A binder for the KH-like domain of the GTPase Der from Nautilia profundicola has a mixed surface to deal with. At this site, a helix displays hydrophobic side chains among charged ones, and a nearby strand carries aromatic rings. The problem is to cover the greasy parts without leaving the charges short of water or polar partners.

The target sequence: KRIPTATLNKWIEEATIRHHLPTDIGGKEVKIFYATQYKTKPPTIALIMNRNKLHFSYRRYLVNFLRKKEDFEGTPIIFVARKKG

The starting binder, a nanobody: EVQLVESGGGLVQAGGSLRLFCAASGFTSNSQVFAWLRQAPGKRREWVATITYGGKADYADSVKDRFTISRDNAKNTVSLQMNSLKPEDTAIYFCARTAMEYRGGVPVVNIYWGQGTQVTVSS

Backbone model:
């Protein structure tokens, strides 16, 4: 299953406005700029961020959020954090 | 300059109602999501409700069936009707809005916050 990029980013907006990403160890903001799905087996979502890692608890939050929006039939949802800038 | 201004907070007895308003100005892009969040003394800020551009609303379990979020896309406003208020609803309520902004051709989603409005529910 592939989620259109526009739909995915609307869901990321909903998720991030509900629960702000934790700051890093230095207290600096961590931000997701946008998201895109680039694989379907398993579903793999690139998160373009100002960091190359996503805190494990936030990843779990995003997985739970996405499963409420779309049935992935129990398959793992993979997030890949990619730093830009 | 972008601005979110909350209003409608105040003191109310338990069981009573309040309606909060949030006016957004200065934004050049469409908002996909408005939200209300709240922060009680000594507690972390928590999500209360979201509403999408198309009017789809969602609520935290603790306020479901008591609170109603609405938006007016033409006026760029959002409101929160709060009924059957309880002392545990006492908090500063923040309006928040997403904005899609472009940086070197790359879309970036930002979240903007108001200053908050105090709601106090006395028993």
């Amino acid at each position: 299953k592939r989620i259109p990029t526009a739909t995915l980013n609307k869901w990321i907006e909903e998720a991030t406005i509900r629960h702000h990403l934790p700051t890093d160890i230095g207290g600096k903001e961590v931000k997701i700029f946008y998201a895109t799905q680039y694989k379907t087996k398993p579903p793999t979502i690139a998160l373009i961020m100002n960091r190359n890692k996503l805190h494990f608890s936030y990843r779990r939050y995003l997985v739970n959020f996405l499963r409420k929006k779309e049935d992935f039939e129990g398959t793992p949802i993979i997030f890949v954090a990619r730093k830009k800038g | 300059e972008v601005q979110l201004v909350e209003s409608g907070g105040g003191l109310v007895q338990a069981g009573g109602s309040l309606r909060l308003f949030c006016a957004a100005s200065g934004f050049t892009s469409n908002s996909q999501v408005f939200a209300w969040l709240r922060q009680a003394p000594g507690k972390r800020r928590e999500w209360v409700a979201t509403i999408t551009y198309g009017g789809k609303a969602d609520y935290a379990d603790s306020v479901k069936d008591r609170f109603t979020i609405s938006r007016d896309n033409a006026k760029n406003t959002v409101s929160l009707q709060m009924n059957s208020l309880k002392p545990e609803d006492t908090a500063i309520y923040f309006c928040a809005r997403t904005a899609m902004e472009y940086r070197g051709g790359v879309p970036v989603v930002n979240i903007y916050w108001g200053q908050g409005t105090q709601v106090t529910v006395s028993s």

All the structures and binding effects described here were computed, and none was measured. Residues are numbered sequentially along each chain, without an antibody numbering scheme. Each mutant was made from the best design up to that point, called the working design, and compared with it.

Valine in place of Ala96, in the binder's CDR3 loop, was predicted to destabilize the complex. Alanine had rested against Ile17 on the target helix, whereas the mutant could not be placed reliably on the target. There may be too little room here for a branched side chain.

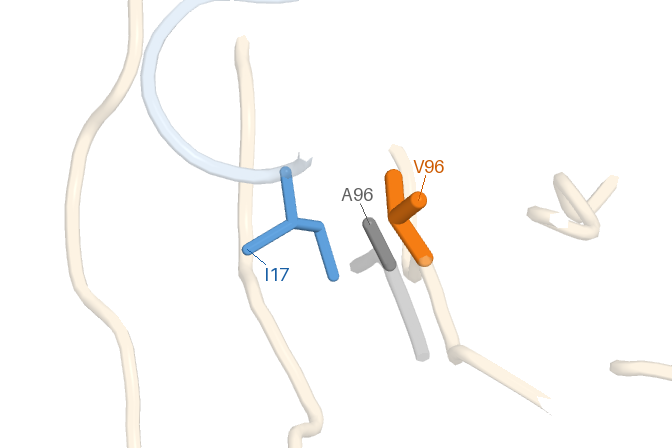
Valine in place of Ala96 near target Ile17, with the old side chain in gray, the new one in orange and the target in blue. Here and below, any dashes link polar atoms that lie close in one sampled model; the discussion ignores those that don't recur across predictions.

Lysine in place of Met100, also in CDR3, left the predicted stability about the same. Neither side chain made steady contact with the target, so the added charge apparently had little to act on. Methionine stayed.

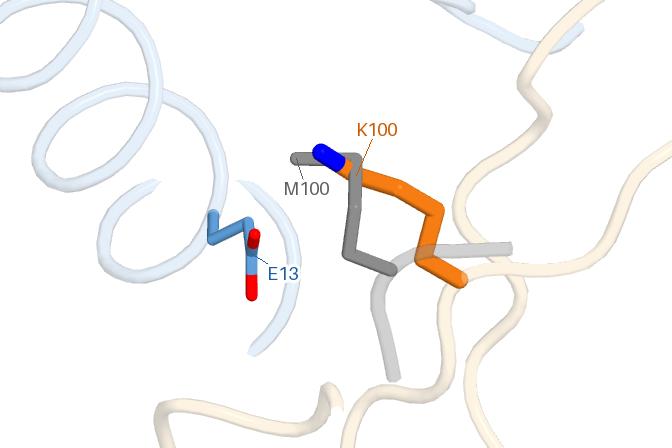
Lysine in place of Met100, shown with target Glu13.

With valine in place of Ile111 in CDR3, the prediction was a less stable complex. Isoleucine had lain across the target's Thr16 and Ile17, and no dependable binding arrangement emerged for the mutant. Valine is just one carbon smaller, which suggests that this patch needs the longer reach.

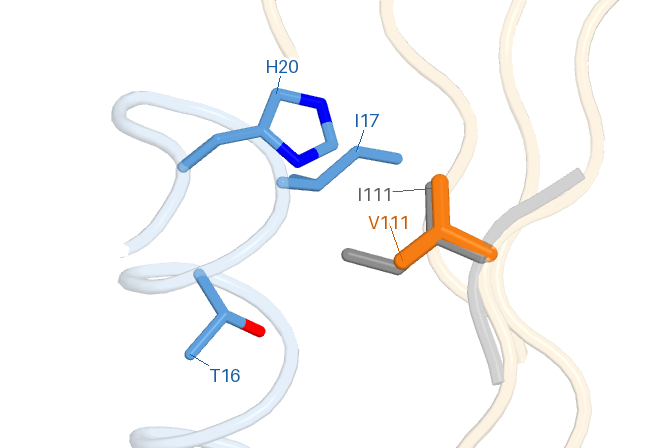
Valine in place of Ile111, with target Thr16, Ile17 and His20.

Tryptophan in place of Arg97 was predicted to destabilize the complex. This CDR3 arginine had only grazed target Ile17, yet the mutant's position on the target became uncertain. So faint a contact does not explain the result, though the bulky ring may have disturbed the loop.

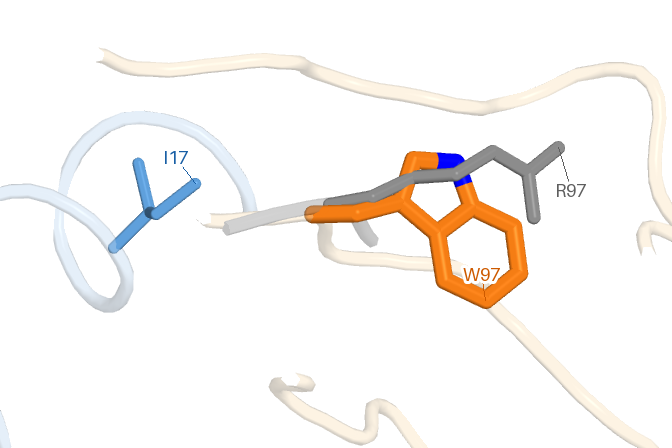
Tryptophan in place of Arg97, shown with target Ile17.

Glycine in place of Gln32, in CDR1, was predicted to stabilize the complex, and it entered the working design. Glutamine had leaned on the target's Lys10 and Glu13, while glycine made no lasting contact. Elsewhere, binder Val33 eased away from target Ile17, and binder Met100 settled against target Asn9. Removing the side chain may have let the loops sit more comfortably along the helix.

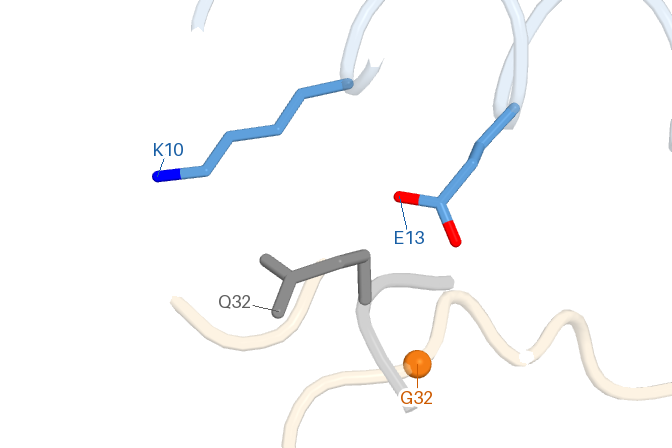
Glycine in place of Gln32, with target Lys10 and Glu13.

Putting tyrosine in place of Pro107 destabilized the modelled complex. The CDR3 proline had nestled against Tyr34 on the target strand, but the new ring merely brushed that residue and its neighbour Phe33. Proline often fits well against aromatic rings and also restrains the backbone, and either property could have mattered.

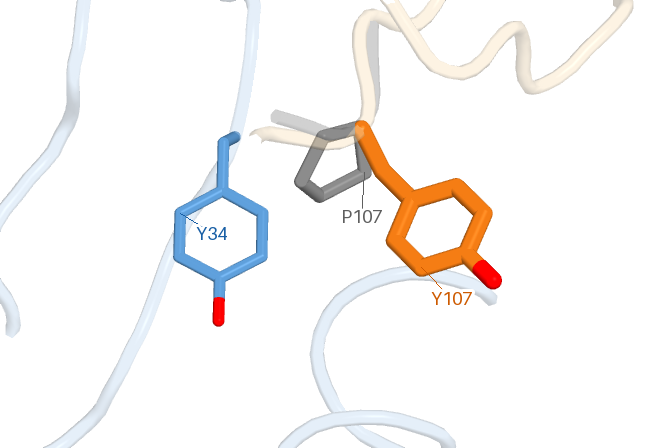
Tyrosine in place of Pro107, shown with target Tyr34.

Aspartate in place of Thr98, in CDR3, was predicted to destabilize the complex severely. Threonine had hydrogen-bonded to target Glu13 while fitting against both that residue and Ile17. The mutant had no well-defined binding mode, plausibly because a carboxylate would repel the glutamate and make a poor neighbour for the isoleucine.

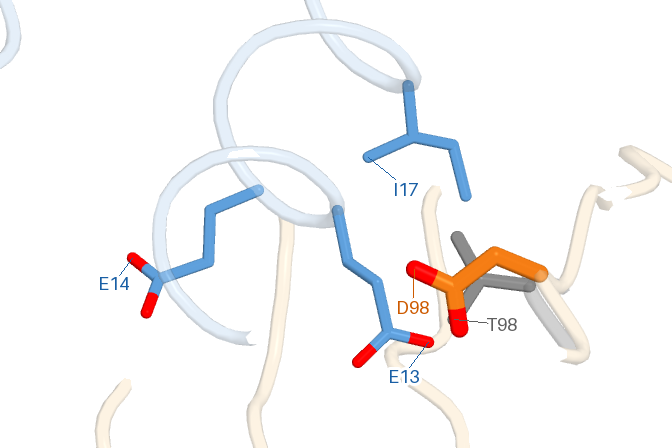
Aspartate in place of Thr98, laid onto the earlier design's pose, with target Glu13, Glu14 and Ile17.

Glutamate in place of Val108 stabilized the computed complex and was carried forward alongside Gly32. This CDR3 position kept its contact with target Phe33 and gained a salt bridge to Lys84, in a target loop. Glutamate's methylene groups could presumably stand in for valine against the ring while its charged tip reached the lysine.

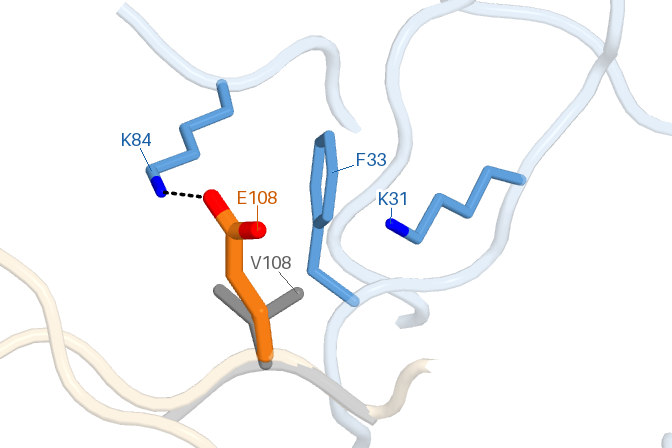
Glutamate in place of Val108, with target Lys31, Phe33 and Lys84.

In CDR1, leucine in place of Val33 was predicted to destabilize the complex. By now the valine only skimmed the target's Glu13, Glu14 and Ile17. Leucine pressed against Glu14, but binder Met100 lost its contact with target Asn9. The larger side chain may have nudged the binder out of a better fit.

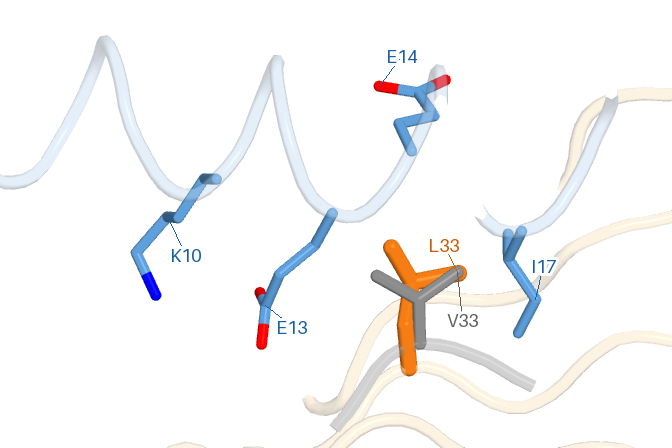
Leucine in place of binder Val33, with target Lys10, Glu13, Glu14 and Ile17.

Tyrosine in place of the binder's Phe34 made no appreciable difference to predicted stability. Either ring at this CDR1 position had only marginal contact with target Ile17, and the extra hydroxyl found no partner on the target. The working design kept phenylalanine.

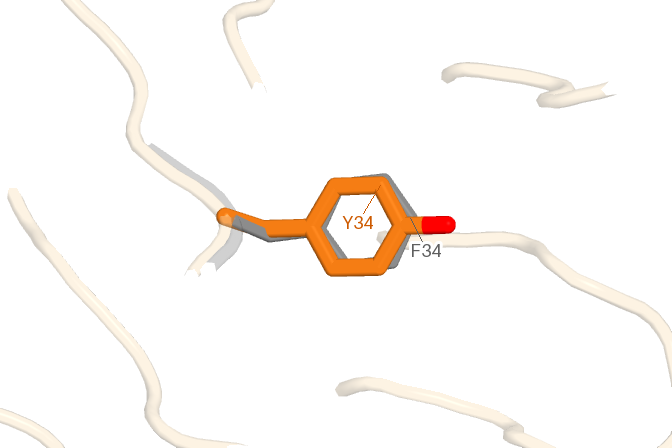
Tyrosine in place of binder Phe34, with no target residue close enough to be drawn.

The modelled complex was about as stable with isoleucine in place of Val106. Both side chains at this CDR3 position lay against target Lys84, so the additional carbon seemed to add little, and valine remained.

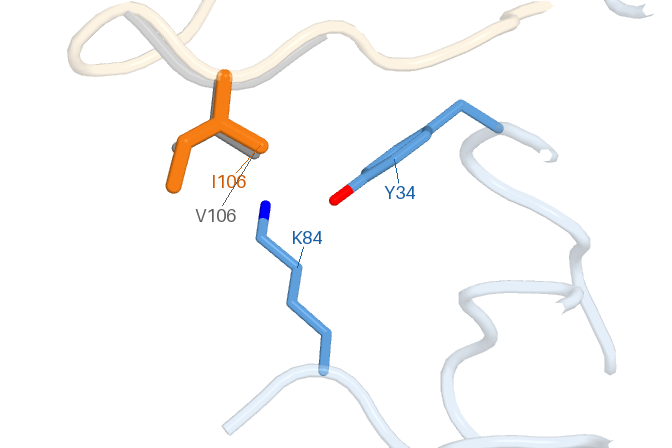
Isoleucine in place of Val106, with target Tyr34 and Lys84.

Arginine in place of Gly32 was predicted to destabilize the complex. Where glycine had hardly reached target Glu13, arginine lay against it and formed a salt bridge. Binder Val33 regained its contact with target Ile17, and binder Asp58 no longer sat near the like charge of target Glu14. Against these apparent gains, binder Met100 came away from target Asn9. That contact had also been absent with glutamine at position 32, which hints that a long side chain here seats the binder less favorably.

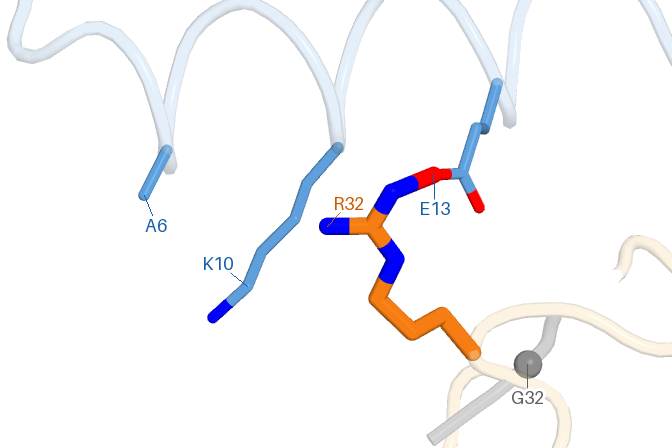
Arginine in place of Gly32, with target Ala6, Lys10 and Glu13.

Glutamine in place of Met100 destabilized the predicted complex. Methionine had been resting on target Asn9, while glutamine made only glancing contact with Asn9 and Glu13. Lysine had been tolerated here earlier, but that was before the Asn9 contact appeared. The position seems to have begun to matter once Gly32 was present.

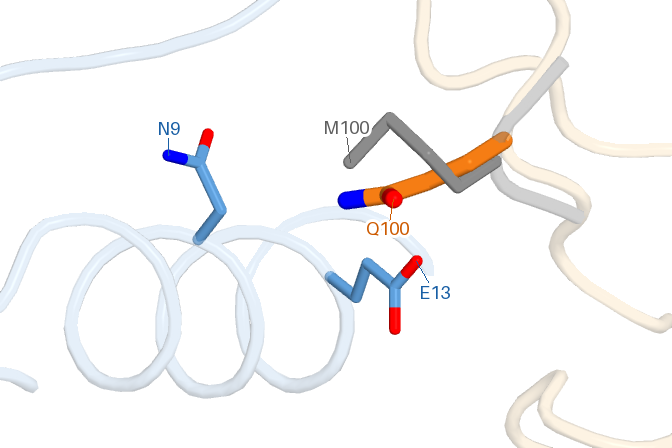
Glutamine in place of Met100, with target Asn9 and Glu13.

Methionine in place of Val109, in CDR3, was predicted to stabilize the complex and joined the working design. Valine had touched target Glu13 and formed a backbone-to-backbone hydrogen bond with target Phe33. Methionine preserved both interactions and also packed against the target's Ile12 and Phe33. Its long, flexible side chain probably reached a hydrophobic space between helix and strand that valine could not fill.

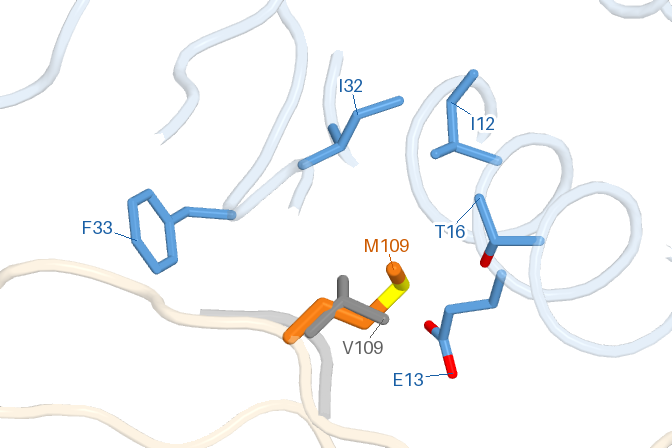
Methionine in place of Val109, with target Ile12, Glu13, Thr16, Ile32 and Phe33.

In CDR2, aspartate in place of Gly54 had essentially no predicted effect. Neither residue engaged the target consistently. Binder Asp58 drew against target Arg18 and away from Glu14, but the shift brought no clear benefit, and glycine was retained.

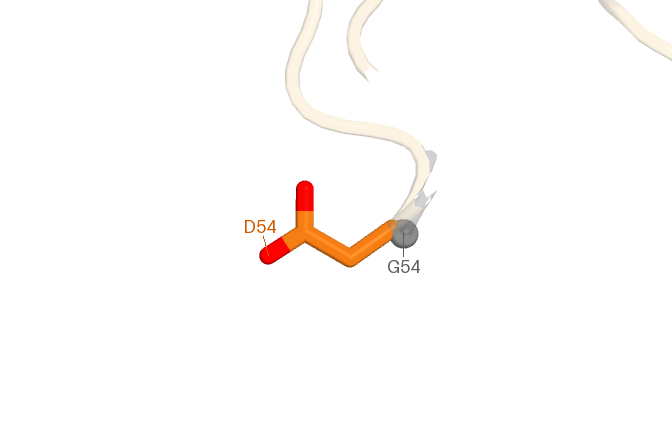
Aspartate in place of Gly54, with no target residue near enough to be drawn.

Glutamate in place of Asp58 left the computed stability largely unchanged. The longer CDR2 side chain kept the salt bridge to target Arg18 and avoided the close approach to target Glu14. That repulsion was perhaps a minor cost to begin with. Aspartate stayed in the working design.

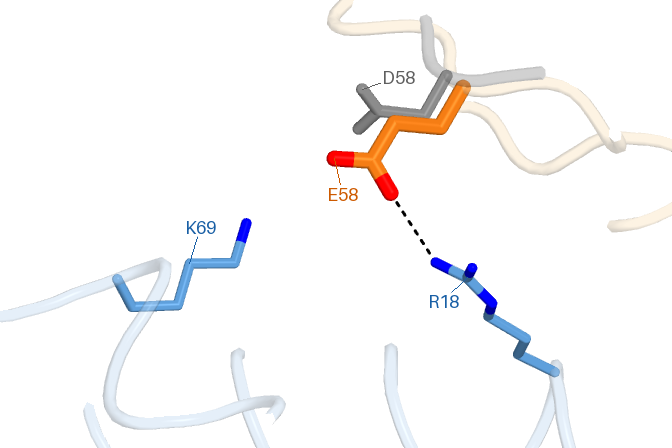
Glutamate in place of Asp58, with target Arg18 and Lys69.

Isoleucine in place of Thr98 was predicted to destabilize the complex greatly. With threonine's hydrogen bond to target Glu13 no longer possible, the mutant showed no convincing bound arrangement. Isoleucine might suit the neighbouring target Ile17, but it is larger and has no hydroxyl. Together with the aspartate result, this suggests a need for a compact, uncharged hydrogen-bond donor.

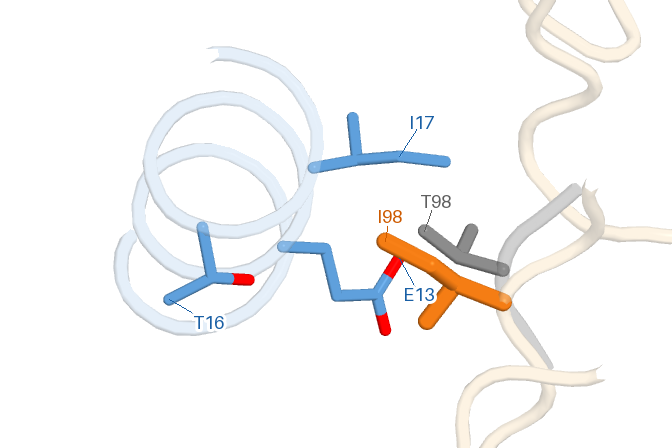
Isoleucine in place of Thr98, with target Glu13, Thr16 and Ile17.

The best design overall carried glycine in place of Gln32, glutamate in place of Val108 and methionine in place of Val109. It was predicted to form a far more stable complex than the starting nanobody, although its interface was modelled with only moderate confidence. In the final model, binder Glu108 still lay against target Phe33, but its salt bridge to Lys84 was not evident, so that explanation for its benefit remains tentative.

The final sequence: EVQLVESGGGLVQAGGSLRLFCAASGFTSNSGVFAWLRQAPGKRREWVATITYGGKADYADSVKDRFTISRDNAKNTVSLQMNSLKPEDTAIYFCARTAMEYRGGVPEMNIYWGQGTQVTVSS

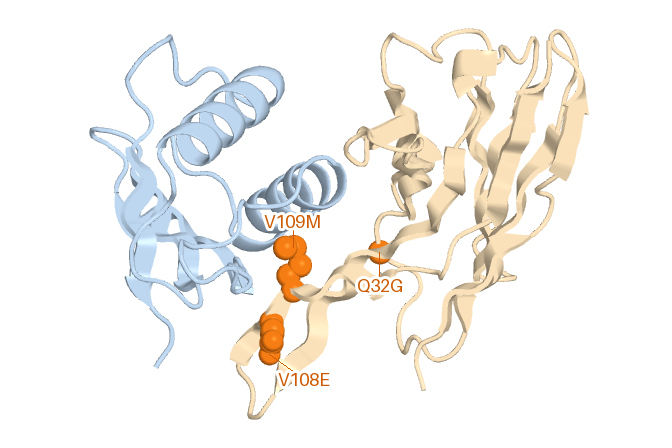
The whole final complex, with the target in pale blue, the binder in pale orange and the side chains that differ from the start as orange spheres.

The predictions favored a binder whose CDR3 spans the target's helix and strand. On the helix, they preferred a small alanine at binder position 96 and a full-length isoleucine at 111, both against target Ile17, with threonine at 98 hydrogen-bonding to Glu13. Toward the strand, they favored proline at 107 against target Tyr34, glutamate at 108 against Phe33, and a long hydrophobic methionine at 109 reaching Ile12 and Phe33 while its backbone bonded to the strand. Glycine did best at 32, and in its presence methionine at 100 was preferred to glutamine against target Asn9.

Around this core, either acidic residue at binder position 58 could pair with target Arg18. The binder's Ala35, Trp47, Thr52 and Asn110 met the target's Ile17, Arg18, Glu14 and Lys31 respectively, though no alternatives were tried there. The predictions argued against extra bulk at binder positions 32, 33 and 96, large aromatic rings at 97 and 107, a shorter side chain at 111 and, above all, trading the hydroxyl of Thr98 for a negative charge or a hydrocarbon.